Designing an antibody against a LuxR-type helix-turn-helix protein

A glutamate near the end of a helix, surrounded by heavy-chain side chains in the starting antibody, marks our site. The target is an HTH luxR-type domain-containing protein from Cyanobacteriota. Every structure and outcome here is computed, and nothing has been measured.

Target: MSTVGTPYLLVILEDRYQSTQNLAIAEVDKYRLTRREAEVWLLRRANYSRKDIAAELCISLDTVKKHLKNIHAKQEMTLYME

Starting antibody Fv: VH: QVQLQESGPGLVKPSETLSLTCTVSGGSISSSFSNWGWIRQPPGKGLEWIGSIYASGSTYYNPSLKSRVTISVDTSKNQFSLKMNSMTAADTAVYYCARLITLLDVIYGYDGPDNSDYWGQGTLVTVSS VL: QSALTQPPSVSGAPGQRVAISCTGSSANMGGNNPVHWYQQLPRTAPKLLIYGGNKRASGVPDRFSGSQSGTSASLVITGLQPEDEADYFCQSRVGSSSIYVFGTGTKVTVL

Co-folded model of the target and the binder:
């Protein structure tokens, strides 16, 4: 599934797709996360540690931290513009 | 189509080490975000996860078994392996290798069992007493 | 770590509906970790049936459905058929430690 396809998976109507998992998926679209940021965020919301995210995505811990920083910045921008 | 096959001895003496190998065919063991796991099932009982290795090389183990289990990968042979020390009669079980579902598989849409066997057929290991 | 709890057995006549519960905790299902369901026919390896709580694996008939909420999950089989007689296992992950846990297993008997 392409990066363009990731937001489509996240526009699943809320109701029937596990309430907590549906919230995390909706956040990816709401904050306009990139494909990699979405992967990091969804793992984080499933209570993966930063080290475990790095292991599963096969990237460095520093890269995970950079993605989380970018995600948080996007979250702050979205809240400001609401 | 990905297929997994266990190989190794079917009989192990008490206190000795079990060594099993899983050969992956029809796909690469190094594929991203794949979880390569070992699971066992004593006769007539349920499934117990032993441990996993990720493509990154990171390993995770069942805490109850962690002290005597090692999982490794050999990318040149497209294989991953299980070693379990200090075997006892309680370790008699069918041992499976598998590609276990990750959260990323859920996100990207897992293409399920009609494409492949994500579990091996299993191999019975008996610990003689 | 504790196994996920399932009833030991359920039964139904052909055409009937059966449901299998799977109970976990805040450490696994209650912590955004989806449940997966496996079907195990006699003397065969487990086969993925439902993943991500409610998604059918490819080739799985519509009569199988799953749901997950809080610390619980359910697998429902409608229109029960003789070939559905098997063991069913749920499985999830403990997020804080990356430990995989299976349910205790449920034998479905078709009467």
């Amino acid at each position: 599934m392409s990066t363009v396809g990731t937001p489509y998976l996240l526009v699943i109507l809320e109701d029937r797709y596990q309430s907590t998992q549906n919230l995390a998926i909706a956040e990816v679209d709401k904050y306009r996360l990139t494909r990699r940021e979405a992967e990091v965020w969804l793992l984080r919301r499933a209570n993966y540690s930063r080290k475990d995210i790095a292991a599963e995505l096969c990237i460095s811990l520093d890269t995970v931290k950079k993605h989380l920083k970018n995600i948080h910045a996007k979250q702050e921008m979205t809240l400001y513009m609401e | 189509q990905v297929q997994l096959q266990e190989s190794g001895p079917g009989l192990v003496k008490p206190s000795e080490t079990l060594s099993l190998t899983c050969t992956v065919s029809g796909g690469s063991i190094s594929s991203s975000f794949s979880n390569w796991g070992w699971i066992r099932q004593p006769p007539g009982k349920g499934l117990e996860w032993i441990g996993s290795i990720y493509a990154s090389g990171s390993t995770y183990y069942n805490p109850s078994l962690k002290s005597r289990v090692t999982i490794s990968v050999d990318t040149s042979k497209n294989q991953f392996s299980l070693k379990m020390n200090s075997m006892t009669a309680a370790d008699t079980a069918v041992y499976y290798c598998a590609r276990l579902i990750t959260l990323l598989d859920v996100i990207y849409g897992y293409d399920g069992p009609d494409n492949s066997d994500y579990w091996g057929q299993g191999t019975l290991v008996t610990v003689s007493s | 770590q504790s196994a996920l709890t399932q009833p030991p057995s359920v039964s139904g006549a052909p055409g009937q509906r059966v449901a299998i519960s799977c109970t976990g905790s805040s450490a696994n299902m209650g912590g955004n970790n989806p449940v997966h369901w496996y079907q195990q026919l006699p003397r065969t390896a487990p086969k993925l049936l439902i993943y991500g709580g409610n998604k059918r694996a490819s080739g799985v008939p519509d009569r199988f459905s799953g749901s997950q909420s809080g610390t619980s999950a359910s697998l429902v089989i409608t229109g029960l058929q003789p070939e559905d007689e098997a063991d069913y296992f749920c499985q999830s992950r403990v997020g804080s430690s990356s430990i995989y846990v299976f349910g205790t297993g449920t034998k479905v008997t078709v009467l």

Numbering runs sequentially along each chain, making that glutamate the target's Glu56. Each step starts from the best design so far and is compared with it.

1. Problem: What happens if we swap heavy-chain Ser58 to Tyr, light-chain Gly95 to Met and light-chain Ser98 to Asp?

Solution: The design ranks worse, with no reliable placement on the target. Light-chain Ser98 had hydrogen-bonded to target Asp52, which an aspartate might repel. The other swaps add bulk where small residues skim the target, so any could be responsible.

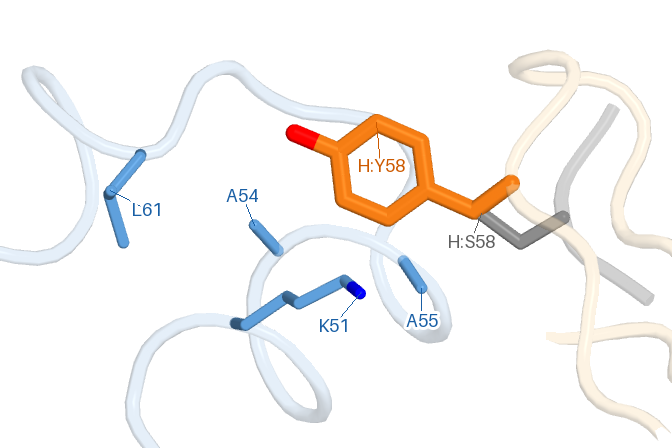
Heavy-chain Ser58 to Tyr near target Lys51, Ala54 and Ala55, with the old side chain gray, the new one orange and the target blue. Only one of the repeated predictions is pictured each time, with dashes for its possible hydrogen bonds; some don't hold up in repeat predictions, and the text doesn't count them.

2. Problem: How about heavy-chain Tyr60 to Thr, heavy-chain Leu104 to Lys and light-chain Gly31 to Leu?

Solution: This is a predicted loss, and the binding geometry is uncertain. Heavy-chain Tyr60 had hydrogen-bonded to target Asp52, and heavy-chain Leu104 lay against target Glu39 and Leu57. Lysine might suit the acid but not the leucine, though the swaps cannot be separated.

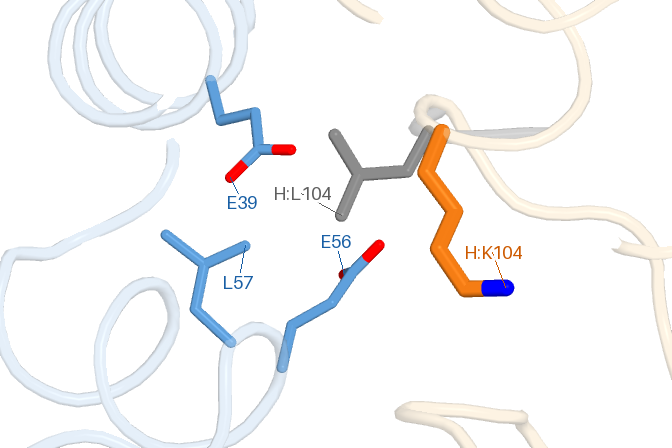
Heavy-chain Leu104 to Lys, overlaid on the earlier pose, with target Glu39, Glu56 and Leu57.

3. Problem: What does heavy-chain Tyr60 to Leu, in CDR-H2, do alone?

Solution: Computed binding is about unchanged, and the swap is not kept. Leucine only grazes target Asp52, losing tyrosine's hydrogen bond, and heavy-chain Ser56 loses its bond to the target's Ala55 backbone. Both bonds appear dispensable here.

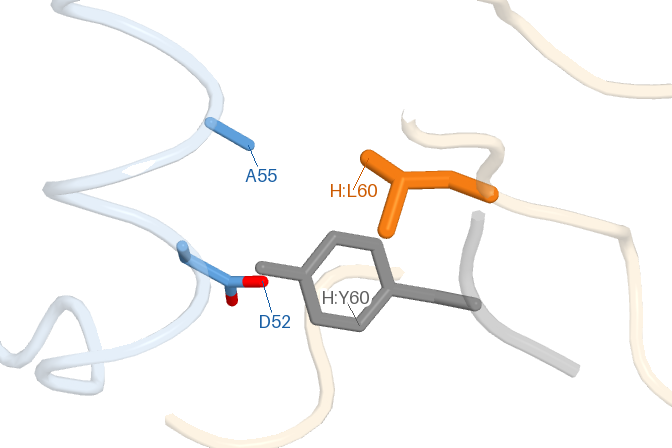
Heavy-chain Tyr60 to Leu beside target Asp52 and Ala55.

4. Problem: Suppose we swap heavy-chain Thr102 to Gly, light-chain Gly52 to Ala and light-chain Gly95 to Ala?

Solution: The modelled interaction gets weaker, and no dependable complex emerges. Heavy-chain Thr102 had rested against target Glu56, and the backbone of light-chain Gly52 had bonded to target Gln18. Losing the threonine or restricting either glycine's backbone could explain this.

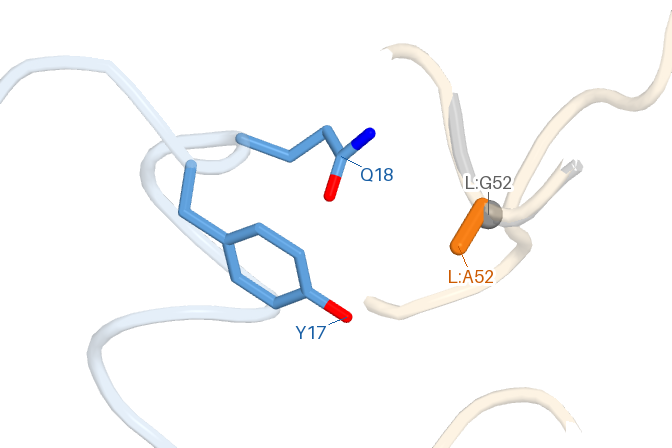
Light-chain Gly52 to Ala, overlaid on the earlier pose, near target Tyr17 and Gln18.

5. Problem: What follows from heavy-chain Phe33 to Tyr, heavy-chain Ser58 to Ala and light-chain Pro34 to Ala?

Solution: A predicted gain, and all three are carried forward. Heavy-chain Tyr33 keeps the contact with target Glu56 and adds a hydrogen bond between their backbones. Heavy-chain Ala58 settles against target Ala55, which serine only brushed. Light-chain Ala34 meets target Tyr17, whereas proline grazed target Gln21. Small nonpolar groups plausibly suit these surfaces, but the credit is shared.

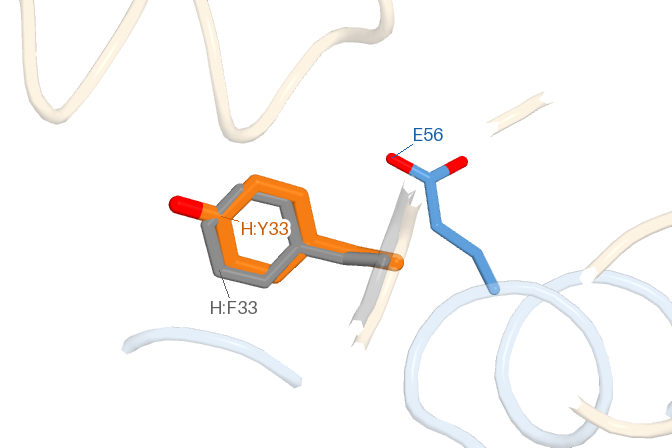
Heavy-chain Phe33 to Tyr beside target Glu56.

6. Problem: How does the design fare with heavy-chain Leu103 to Glu and Tyr108 to Arg, both in CDR-H3, plus light-chain Asn32 to Gly?

Solution: It is predicted to bind far better and becomes the best design so far. Heavy-chain Glu103 keeps leucine's contacts with target Leu43 and Tyr48, adds Ala46, and hydrogen-bonds to Tyr17 and, through its backbone, Glu56. Glutamate's carbon stem and polar tip may suit this mixed surface. Heavy-chain Arg108 makes no lasting contact here, giving up tyrosine's bonds to target Arg35 and Glu39. Light-chain position 32 leaves target Thr20, while light-chain Gly30 and Asn33 gain bonds to target Arg16 and Asn47, respectively. No single swap can claim the gain.

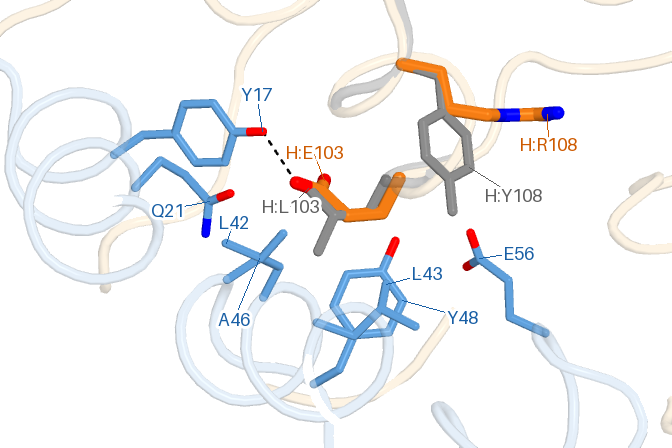
Heavy-chain Leu103 to Glu and Tyr108 to Arg, with target Tyr17, Leu43, Ala46, Tyr48 and Glu56.

7. Problem: What about heavy-chain Ile101 to Leu, light-chain Ala57 to Pro and light-chain Gly95 to Pro?

Solution: Computed binding goes down sharply. The first two positions have no stable target contact before or after. Light-chain Gly95 had a backbone hydrogen bond to target Asn47, which proline, lacking an amide hydrogen, does not keep. The bonds from light-chain Gly30 and Asn33 also vanish.

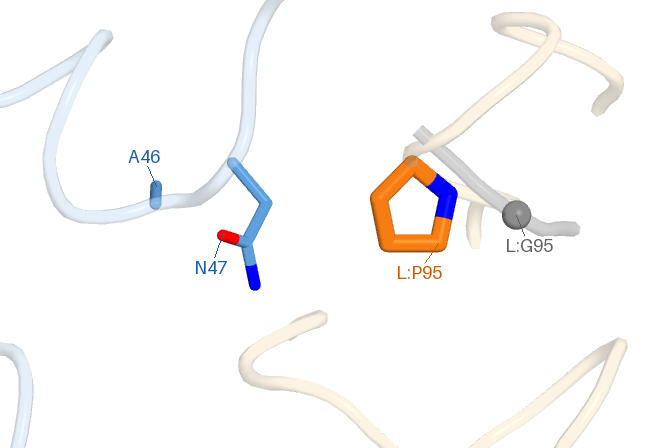
Light-chain Gly95 to Pro near target Ala46 and Asn47, with the old binder overlaid on the new pose.

8. Problem: Within the light chain, what do Ala34 to Gly, Lys55 to Arg and Arg93 to Asn bring?

Solution: A large predicted loss, with no trustworthy pose. Light-chain Ala34 had touched target Tyr17, light-chain Lys55 had bonded to target Gln18, and light-chain Arg93 to the target's Ala46 and Asn47 backbone. Asparagine may be too short to replace arginine, but all three contacts are at stake.

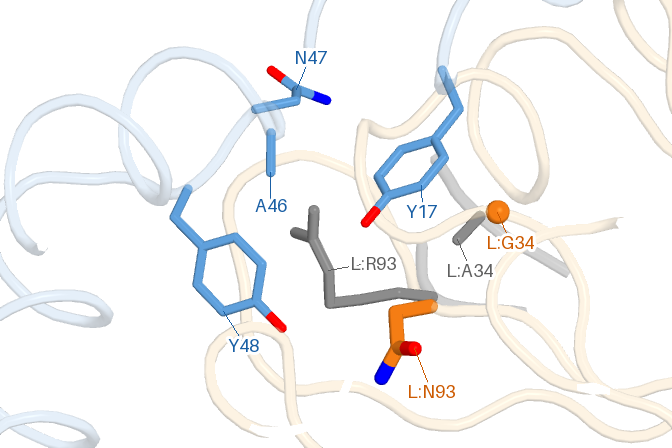
Light-chain Arg93 to Asn and Ala34 to Gly, overlaid on the earlier pose, with target Tyr17, Ala46, Asn47 and Tyr48.

9. Problem: And heavy-chain Ser56 to Ala, heavy-chain Tyr60 to Phe and light-chain Ser96 to Asp?

Solution: The variant ranks far worse and cannot be placed with confidence. The heavy-chain swaps remove hydroxyls bonded to target Ala55 and Asp52, although step 3 tolerated losing those bonds. Light-chain Ser96 had fitted against target Asn47 and Ser49, where a charge may be unwelcome. The cause remains open.

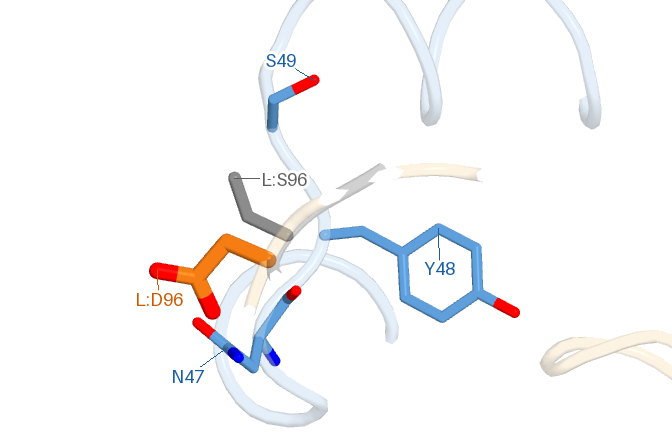
Light-chain Ser96 to Asp, overlaid on the earlier pose, beside target Asn47, Tyr48 and Ser49.

10. Problem: What does light-chain Gly95 to Pro, in CDR-L3, do by itself?

Solution: The design is predicted to bind worse. The backbone bond to target Asn47 goes again, along with bonds to that residue from light-chain Asn33 and Arg93, and new contacts elsewhere do not compensate. Proline seems to disturb a shared network. The steeper fall in step 7 suggests its companion swaps also cost something.

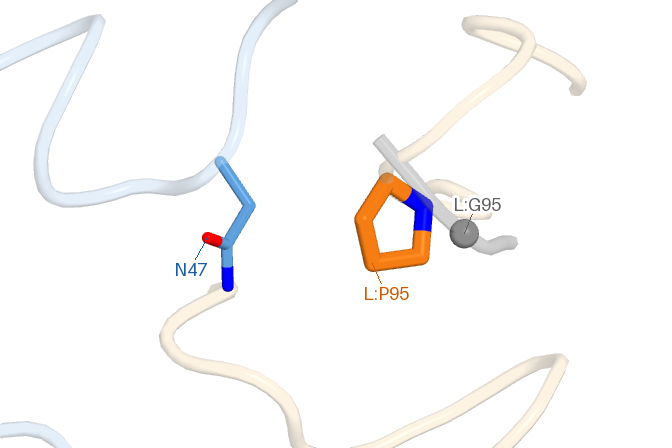
Light-chain Gly95 to Pro beside target Asn47.

11. Problem: What if we swap light-chain Asn33 to Gln, in CDR-L1?

Solution: The modelled interaction gets much weaker. Asparagine had hydrogen-bonded to target Asn47, but glutamine merely skims target Tyr17, and light-chain Lys55 loses target Gln18. The amide chemistry is the same, so the extra carbon probably carries it out of position.

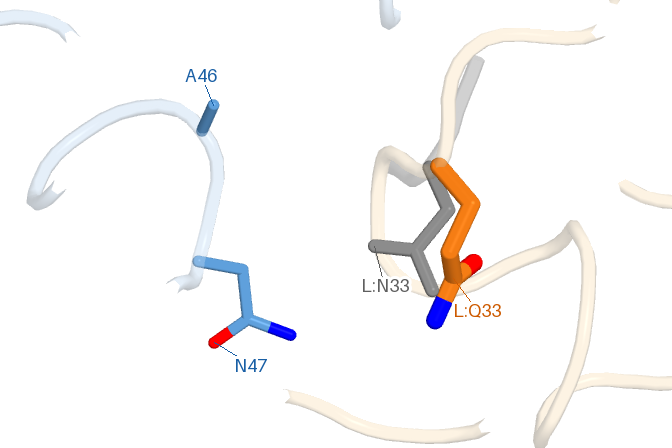
Light-chain Asn33 to Gln near target Ala46 and Asn47.

12. Problem: Where does light-chain Gly52 to Thr, in CDR-L2, take us?

Solution: To a large predicted loss. Glycine only brushed target Tyr17 and Gln18, while threonine presses against the former and makes a backbone bond to the latter. Yet heavy-chain Glu103 loses its bond to target Tyr17, and heavy-chain Ala58 and Tyr60 leave target Ala55. The added side chain may shift the whole fit.

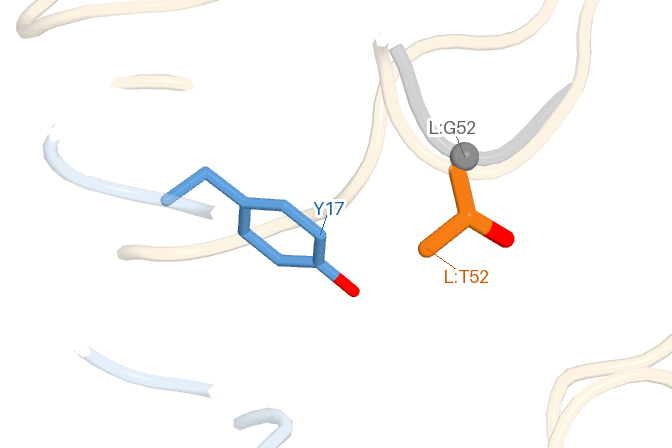
Light-chain Gly52 to Thr beside target Tyr17.

13. Problem: How do light-chain Gly31 to Ile, Gly52 to Asp and Gly95 to Leu perform together?

Solution: Computed binding drops steeply, and the pose is unresolved. These glycines had lain near target Arg16, Tyr17 and Asn47, with light-chain Gly95 bonded to the last. Crowding or backbone strain is plausible at any of them.

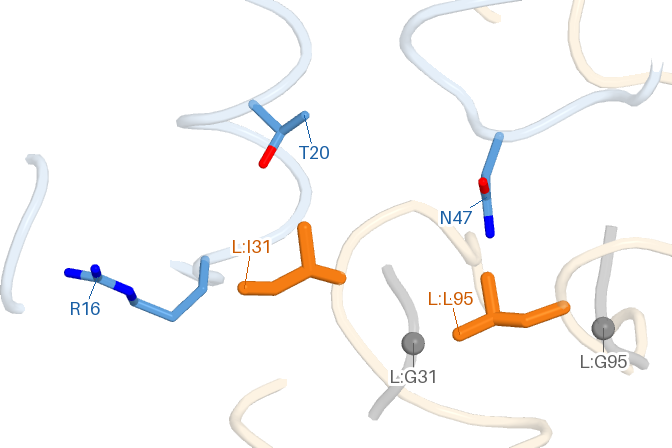
Light-chain Gly95 to Leu and Gly31 to Ile, with target Arg16, Thr20 and Asn47.

14. Problem: What comes of heavy-chain Tyr110 to Leu, in CDR-H3?

Solution: The design ranks better, and the swap is kept. Neither side chain holds a contact with the target, but heavy-chain Leu104 now rests against target Leu57. That contact also appears in losing variants, so it hardly explains the gain. An effect on loop shape is possible.

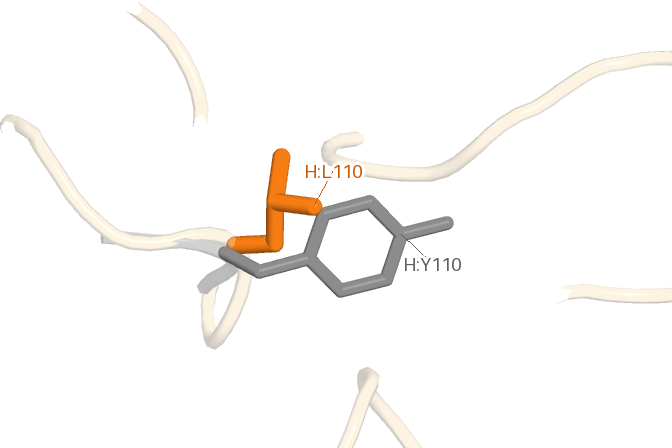
Heavy-chain Tyr110 to Leu, with no target residue close enough to draw.

15. Problem: What is the effect of heavy-chain Tyr33 to Gly, in CDR-H1?

Solution: Predicted binding stays about level, so tyrosine remains. Its ring had lain against target Leu57, whereas glycine just grazes target Glu56. Heavy-chain Leu104 and Ile107 gain contacts with target Glu56 and Leu43, perhaps offsetting losses here and in the light chain.

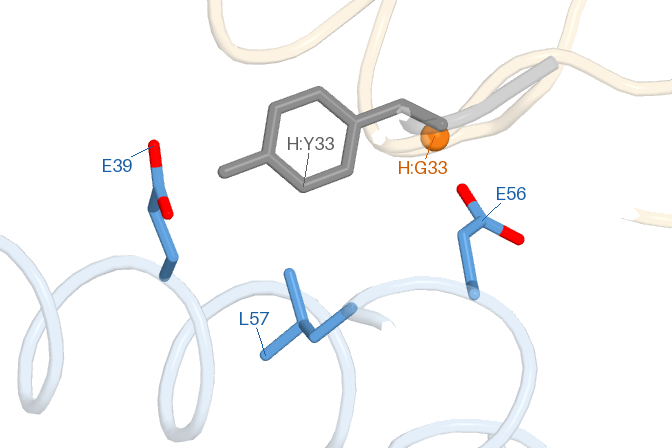
Heavy-chain Tyr33 to Gly near target Glu39, Glu56 and Leu57.

16. Problem: What happens with heavy-chain Tyr60 to Ala, heavy-chain Leu104 to Val and light-chain Ser97 to His?

Solution: The variant is predicted to bind far worse, without a credible pose. Valine may fall short of target Glu39 and Leu57, alanine removes the ring beside target Asp52 and Ala55, and histidine adds bulk near that aspartate. Their separate effects are unknown.

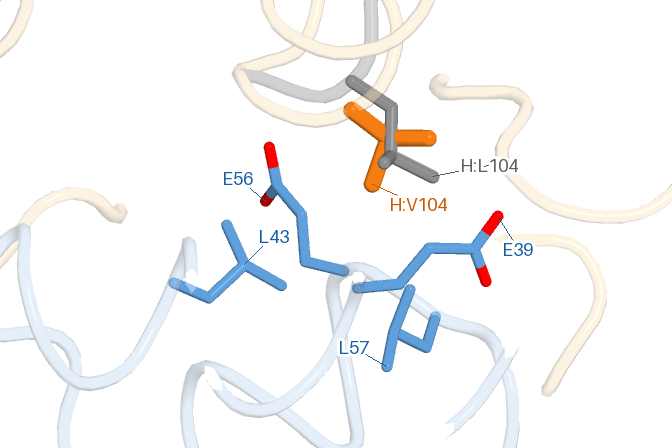
Heavy-chain Leu104 to Val, overlaid on the earlier pose, with target Glu39, Leu43, Glu56 and Leu57.

The best design overall comes from step 14, retains the swaps of steps 5 and 6, and ranks far better than the start, with a confidently modelled interface.

Final design: VH: QVQLQESGPGLVKPSETLSLTCTVSGGSISSSYSNWGWIRQPPGKGLEWIGSIYASGATYYNPSLKSRVTISVDTSKNQFSLKMNSMTAADTAVYYCARLITELDVIRGLDGPDNSDYWGQGTLVTVSS VL: QSALTQPPSVSGAPGQRVAISCTGSSANMGGGNAVHWYQQLPRTAPKLLIYGGNKRASGVPDRFSGSQSGTSASLVITGLQPEDEADYFCQSRVGSSSIYVFGTGTKVTVL

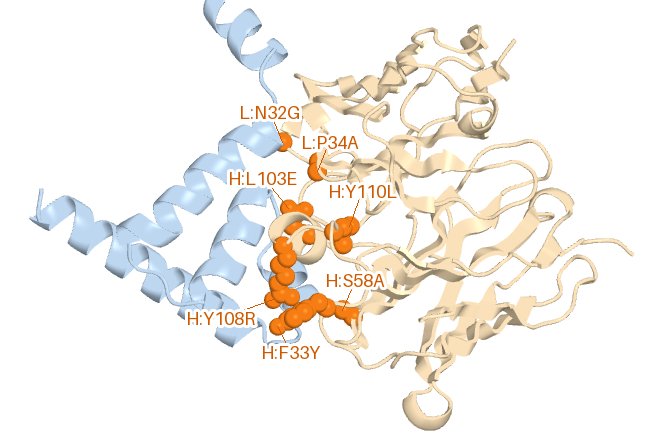
The final complex, with the target pale blue, the binder pale orange and side chains that differ from the start as orange spheres.

What does this target want? The predictions favor a CDR-H3 that pairs polar bonds with nonpolar contact. Heavy-chain Thr102 bonds to target Glu56, Glu103 to target Tyr17, and heavy-chain Leu104 and Ile107 cover target Leu57 and Leu42. In the final model, heavy-chain Arg108 forms a salt bridge with target Glu39, though it sits near the like-charged Arg35. Leucine is preferred to tyrosine at heavy-chain 110, while the rings at heavy-chain 33 and 60 each appear replaceable.

In the light chain, the predictions favor hydrogen bonds around target Asn47: the short amide of Asn33, the long reach of Arg93 and the backbone of Gly95. Small residues at light-chain 34 and 52 suit the surface by target Tyr17. The clearest things to avoid are lengthening light-chain Asn33, putting proline at light-chain 95 and adding bulk at light-chain Gly52.